# Designing a minibinder for a YbgC/FadM thioesterase

The target is a YbgC/FadM family acyl-CoA thioesterase from Alphaproteobacteria.

Target sequence: MNNNFENLDGSITGDKHFYRLRVFYEDTDSGQIVYHTNYLKYFERARSSLLNLLKIDQLNLKKEFDIILVVKKVDVNWYKSAKLNDKLVIETCLKYAKNSSITLNQIAFKYDSNNHEHELLVSGVIQIVAINSQNKVRRMNSILNHKFFQNKS

Starting binder sequence: MKLLTFDSAEEFEAYAKKELSKDDVSDNFKAALKLAEKLIKKGLAKSKSKDLHAILEFDENEDGSASVDIGVEFPDITVKGSGSKKAN

This is the structural model for those sequences.
Amino acid sequence: MNNNFENLDGSITGDKHFYRLRVFYEDTDSGQIVYHTNYLKYFERARSSLLNLLKIDQLNLKKEFDIILVVKKVDVNWYKSAKLNDKLVIETCLKYAKNSSITLNQIAFKYDSNNHEHELLVSGVIQIVAINSQNKVRRMNSILNHKFFQNKS
Amino acid sequence: MKLLTFDSAEEFEAYAKKELSKDDVSDNFKAALKLAEKLIKKGLAKSKSKDLHAILEFDENEDGSASVDIGVEFPDITVKGSGSKKAN
């Protein structure tokens, strides 16, 4: 059997990235529903997986350029909650990019294997900035030089 | 908002046939499915492969306005499309 980690980082279809996960006990309030803040962790995993899929190495950004990517602002709406063992799909796409920040739309859906329709759970708008070791904001556009992060016109 | 995914043309065709035959499915959603069918057929005619993954995002508001965003990925090409309709 081949050890194949294809799809570990999700996939891109069109202008959108899709990251899949299953809800584990640790994500829930005593095995019931996913705790509100844990959706932010799902969104972070999706963003990190997207960067890796695009071959943007966060460790290299820190080592070579003294840059880390951080969340500056989050705006989230919780519509419904997932439960233990639910399968989720996290969608990420660019809302817009500026010189020193990018803003992403991230949405969590519950996967429904029976009718191809996936239920909306959580939607968010997430602003990311690049900072250096002195907490100074750095320009983003040369760092995220991939069409995924380019404004559509 | 609805997110729909399909791992083959056959899966999409079966789903779409069922939904298009229903009286209680909105005309906007039926139009979205017809657009997706057109894009899948376009891709099948152009691609060297029948393997595909299709994603359809459909949003419809109570005022009758709607939008759809469709992506169809083949190993060798991508076919995309979108549509919208103003409020009634």

Every structure here is a prediction, and every binding outcome is inferred from those predictions without any measurement.

## The first strand and the site around target Lys16

Gain, loss or no change from taking binder Leu3 to Thr and Asp69 to Arg? A predicted loss against the starting design, which remains our reference. Leu3, on the first strand, rests against target Phe109 and His118, while Asp69, on the third, forms a salt bridge with target Lys16. Threonine offers less hydrophobic surface, and arginine brings a positive charge toward a lysine. Either could be responsible, and the variant cannot be placed reliably on the target.

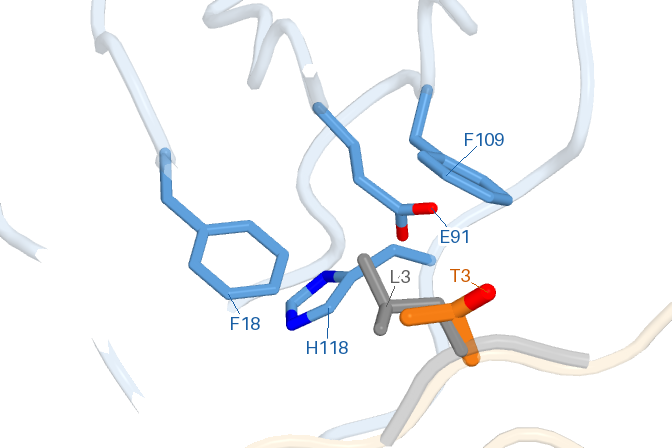
Binder Leu3 to Thr, overlaid on the reference pose near target Phe109 and His118, with the old side chain gray, the new one orange and target residues blue. These views use one predicted model apiece and draw its polar contacts as dashes; the text counts only contacts that most of the models share.

Does binding survive Leu3 to Ala and Gly71 to Ser intact? No, it is predicted to weaken greatly, and no dependable pose emerges. Alanine is probably too short to reach the target rings that leucine covers. But serine also adds bulk where binder Gly71 grazes target Thr13, so we cannot blame position 3 alone.

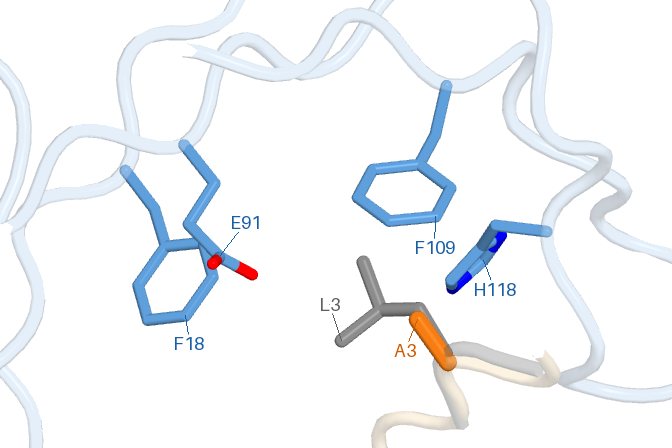
Binder Leu3 to Ala, overlaid on the reference pose beside target Phe18, Phe109 and His118.

True or false: Asp69 to Thr alone makes a weaker binder? True, predicted binding is far weaker. A neutral threonine cannot keep the salt bridge to target Lys16, and the binder's placement becomes uncertain. The starting design appears to depend on that charge pair.

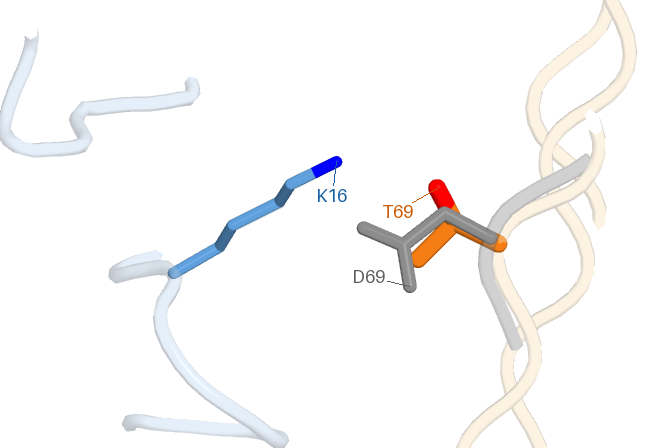
Binder Asp69 to Thr, overlaid on the reference pose beside target Lys16.

Do Phe6 to Tyr, Glu57 to Tyr and Glu73 to Lys together favour or disfavour binding? They disfavour it in the prediction, leaving no trustworthy pose. In the reference, Phe6 lies against target His116, Glu57 on the second strand pairs with target Lys16, and Glu73 brushes target Ile12, Thr13 and Gly14. Trading a salt bridge for a bulky ring at position 57 may hurt, though the three effects cannot be separated.

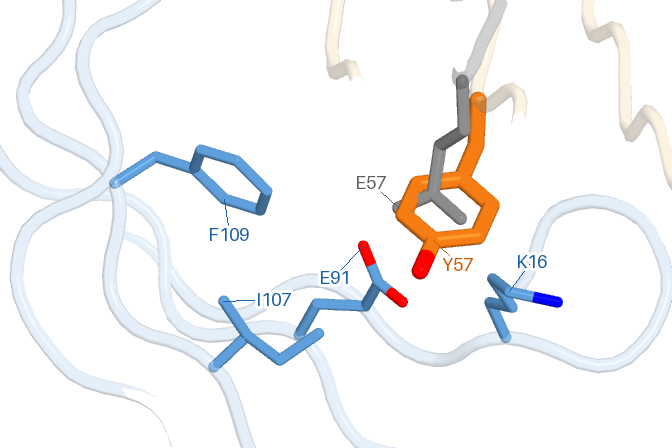
Binder Glu57 to Tyr, with target Lys16, Glu91, Ile107 and Phe109.

## The target loops around Asp15 and His116

Gain, loss or no change from Thr5 to His, Glu73 to Tyr and Lys80 to Asn? A computed loss. Binder Thr5 hydrogen-bonds to target His116 and His118, and Lys80, on the fourth strand, forms a salt bridge with target Asp15. Histidine may fit poorly in threonine's place, and asparagine gives up the charge, but without a reliable pose these remain guesses.

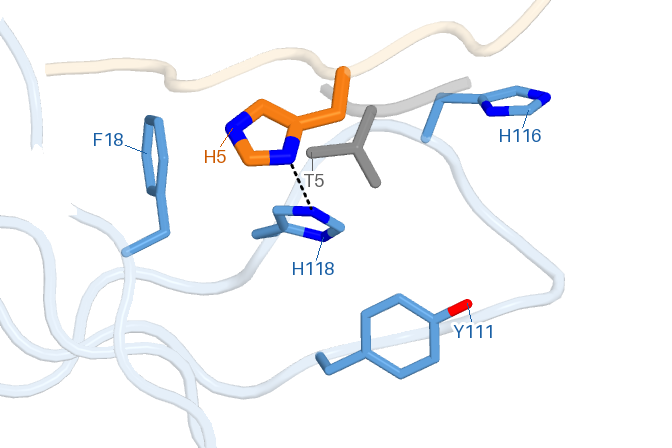
Binder Thr5 to His, with target Phe18, Tyr111, His116 and His118.

Does binding survive Lys80 to Val and Ser84 to Lys intact? Yes, and it is predicted to improve, so this becomes the reference. Val80 gives up the salt bridge to target Asp15 and only skims target Gly14, where lysine made firmer contact. Position 84 has no consistent target contact before or after. Binder Glu73 gains a hydrogen bond to target Thr13, but the contacts do not clearly explain the improvement.

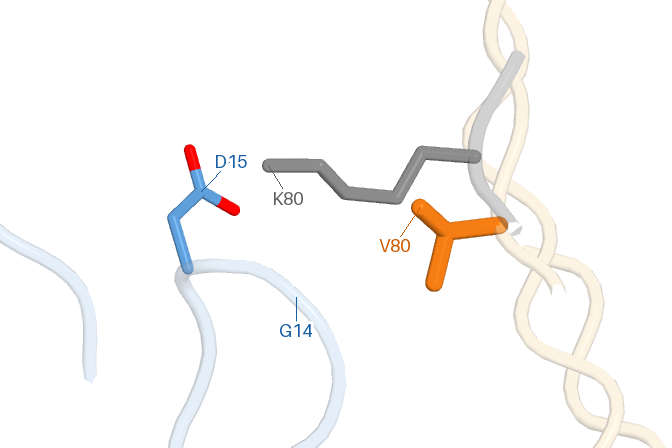
Binder Lys80 to Val, with target Gly14 and Asp15.

True or false: Asp69 to Thr weakens this new reference? True, modelled binding is weaker. The binder adopts a different pose, in which Thr69 lies against target Lys73 and Asp75 and hydrogen-bonds to the latter. The aspartate's salt bridge to target Lys16 probably helps hold the reference in position.

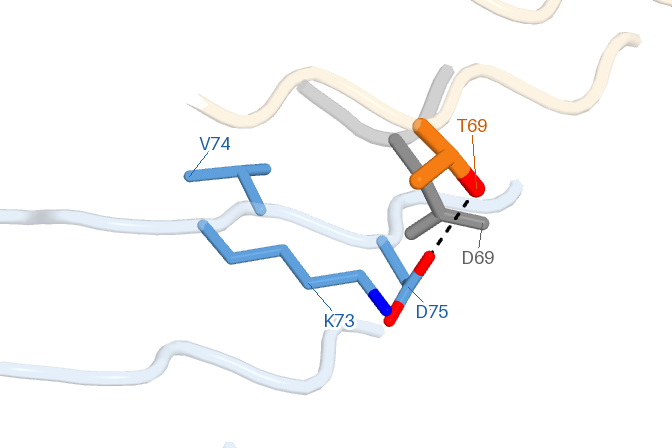
Binder Asp69 to Thr, with the old binder overlaid on the new pose near target Lys73, Val74 and Asp75.

Would you say Thr5 to Ser favours or disfavours binding? It disfavours predicted binding. Serine keeps the hydrogen bonds to target His116 and His118, but loses the packing against His118. The two side chains differ by one methyl group, which suggests that threonine's small nonpolar contact matters alongside its hydroxyl.

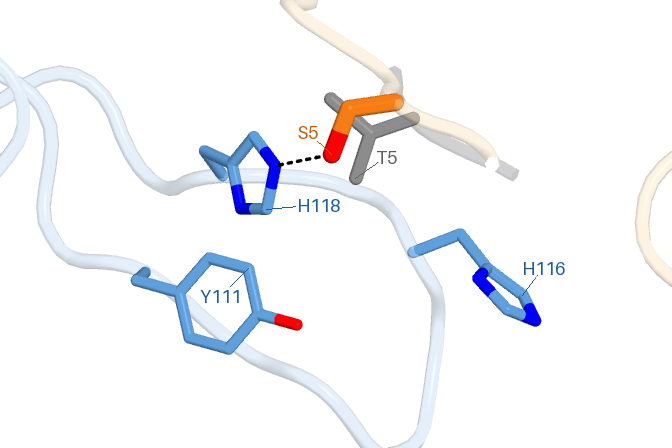
Binder Thr5 to Ser, with target Tyr111, His116 and His118.

## The target's sheet and the adjoining loop

Gain, loss or no change from Ile55 to Val and Glu57 to Asn? Essentially no predicted change, and the reference stays. Valine still reaches target Phe18. Asn57 loses the salt bridge to target Lys16 but stays against it, and exchanges a likely repulsion from target Glu91 for a hydrogen bond. Binder Glu73 loses its bond to target Thr13. These effects may roughly cancel.

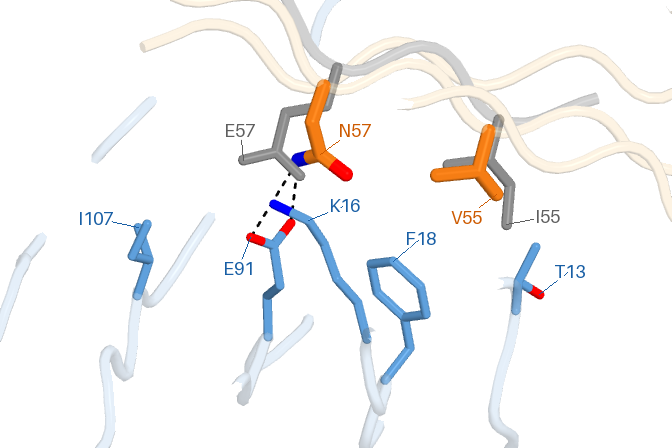
Binder Glu57 to Asn and Ile55 to Val, with target Thr13, Lys16, Phe18 and Glu91.

Does binding come through Leu3 to Arg and Glu57 to Tyr intact? No, it is expected to weaken sharply, and the pose is unresolved. Arginine puts a charge where leucine meets target Phe109, while tyrosine removes a salt bridge to target Lys16. Both are plausible mismatches, though this round isolates neither.

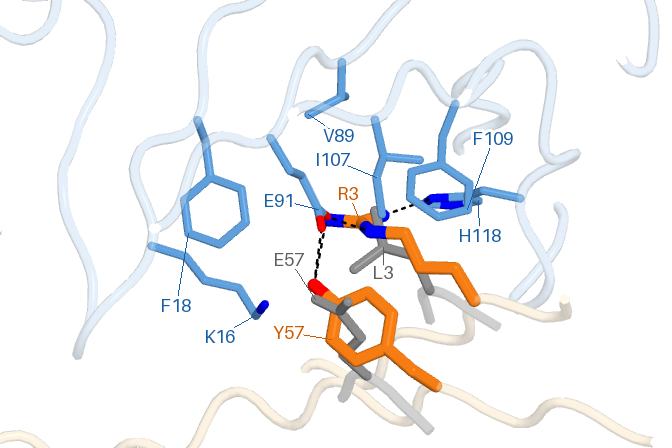
Binder Leu3 to Arg and Glu57 to Tyr, with target Lys16, Phe18, Glu91, Phe109 and His118.

True or false: Met1 to Pro with Val79 to Ile makes a weaker binder? False, it is predicted to bind more strongly, and both replacements enter the reference. Methionine sits against target Ile107 and Phe109, whereas proline only grazes these and Leu120. Position 79 makes no lasting target contact either way. Binder Lys2 even loses its salt bridge to target Glu117, and binder Asp69 now lies near the like charge of target Asp15. The contacts do not account for this gain.

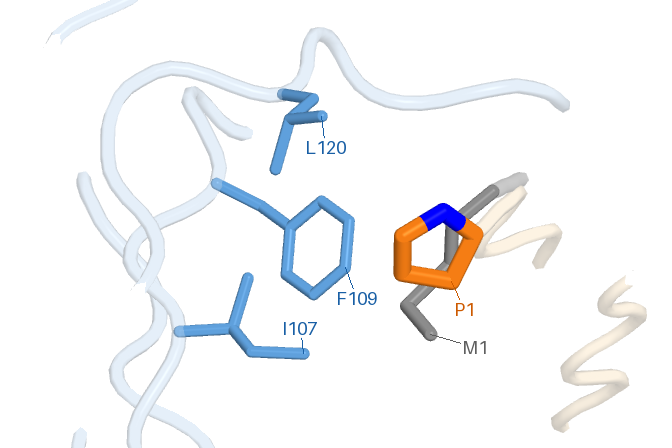
Binder Met1 to Pro, with target Ile107, Phe109 and Leu120.

Does Glu57 to Ser favour or disfavour binding? It favours computed binding, and Ser57 is carried forward. Glutamate pairs with target Lys16 but also sits close to the negative target Glu91. Serine hydrogen-bonds to both and nestles against target Lys16 and Phe18. A small neutral side chain that can donate and accept hydrogen bonds seems to suit these opposite charges.

Elsewhere, binder Pro1 settles onto target Ile107 and Leu120, and Lys2 regains its salt bridge to target Glu117, although Glu73 loses its bond to target Thr13.

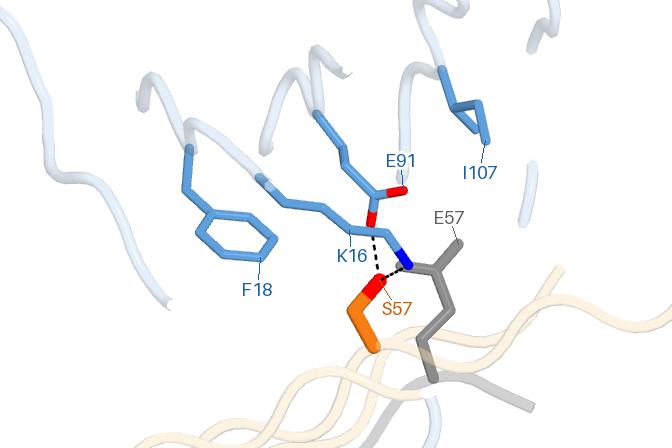
Binder Glu57 to Ser, with target Lys16, Phe18, Glu91 and Ile107.

Gain, loss or no change from Ala54 to Ile, Asp69 to Thr and Ile70 to Val? A predicted gain, and all three join the reference. Asp69 pairs with target Lys16 and bonds to the backbone of target Asp15, but lies near that residue's negative charge. Thr69 hydrogen-bonds to Asp15 without the repulsion and rests against target Thr13 and Lys16. Position 54 still has no steady partner on the target, and position 70 still just brushes Thr13.

Nearby, binder Val80 gains contact with target Thr13, and Ser57 leaves target Phe18. Binder Asp59 loses both a salt bridge to target Lys16 and its closeness to target Glu91. Since threonine at 69 loses in both rounds where it comes alone, its fit probably depends on context, perhaps Ser57 or the two accompanying replacements.

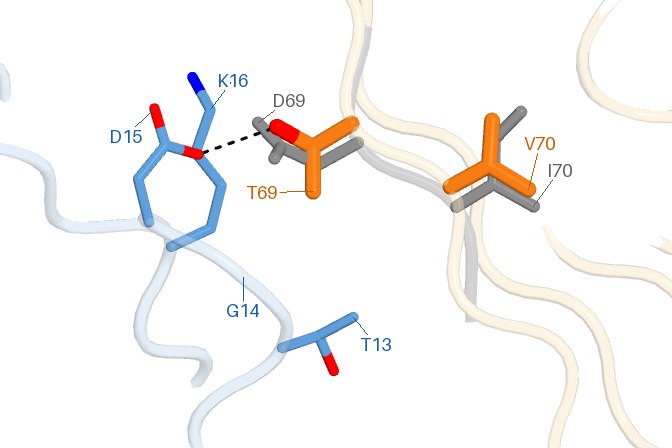
Binder Asp69 to Thr and Ile70 to Val, with target Thr13, Gly14, Asp15 and Lys16.

## Around target Phe18, His116 and Glu117

Does binding survive Leu3 to Tyr, Leu4 to His and Ile55 to Thr intact? No, modelled binding falls steeply. Tyr3 keeps leucine's contacts with target Phe18, Val89, Phe109 and His118, and His4 still meets target His116 and Glu117. Thr55, however, loses target Phe18 and only grazes Thr13, while binder Lys2 stops packing against target Glu117. The lost hydrophobic contact at 55 is a reasonable suspect, though the more polar rings at 3 and 4 may also fit less well.

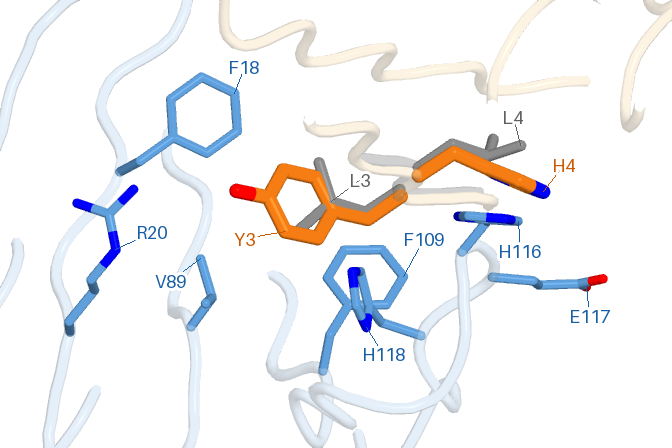
Binder Leu3 to Tyr and Leu4 to His, with target Phe18, Val89, Phe109, His116, Glu117 and His118.

True or false: Lys2 to Tyr with Tyr15 to Thr makes a weaker binder? True, it is predicted to be much weaker, and the reference stands. Tyr2 touches target Glu117 but cannot form lysine's salt bridge. On the first helix, Thr15 scarcely reaches target His116, which the tyrosine lies against. Binder Leu3 also loses contact with target Phe18. Lost charge pairing and lost packing may both contribute.

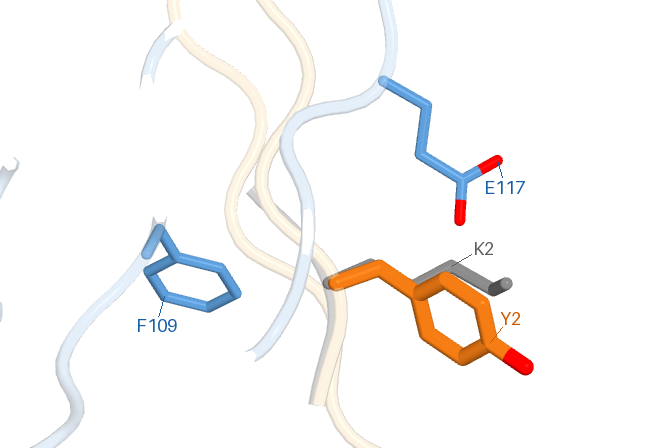
Binder Lys2 to Tyr, with target Phe109 and Glu117.

## The whole interface

The best design carries Met1 to Pro, Ala54 to Ile, Glu57 to Ser, Asp69 to Thr, Ile70 to Val, Val79 to Ile, Lys80 to Val and Ser84 to Lys. It is predicted to bind far better than the start, with a confidently modelled interface.

Final binder sequence: PKLLTFDSAEEFEAYAKKELSKDDVSDNFKAALKLAEKLIKKGLAKSKSKDLHIILSFDENEDGSASVTVGVEFPDITIVGSGKKKAN

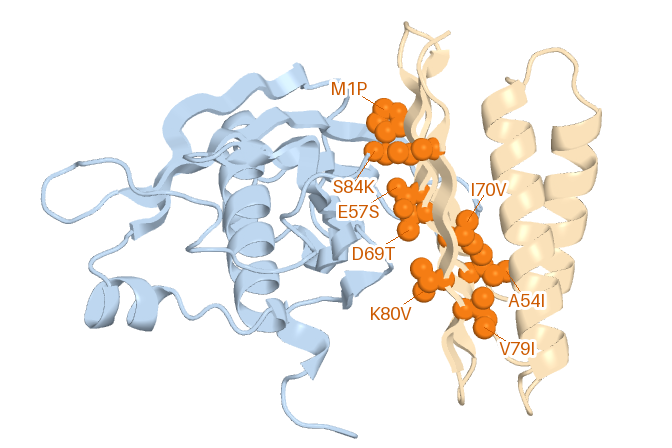
The final complex, with the target pale blue, the binder pale orange and side chains that differ from the start as orange spheres.

So what does this target want from a binder? The predictions favour a first strand whose backbone bonds to target His116 and His118, with threonine at 5 supplying packing that serine lacks. They also favour Leu3 against the hydrophobic patch of target Phe18, Val89 and Phe109, and an aliphatic residue at 55 against Phe18. A positive Lys2 suits target Glu117, while binder Leu4, Phe6, Glu11 and Tyr15 surround target His116. Apart from Thr5, these preferences rest on contacts and combined replacements.

Near target Asp15, Lys16 and Glu91, where an acid attracts one neighbour and can repel another, the predictions favour small, neutral hydrogen-bonding side chains: Ser57 and, in the final context, Thr69. Nonpolar Val80 sits against target Thr13 close by.

The predictions argue against shrinking Leu3 or making it polar or charged, placing a bulky ring at 57, making 55 polar, or shortening Tyr15. They also caution against removing Asp69 on its own while Glu57 is still in place.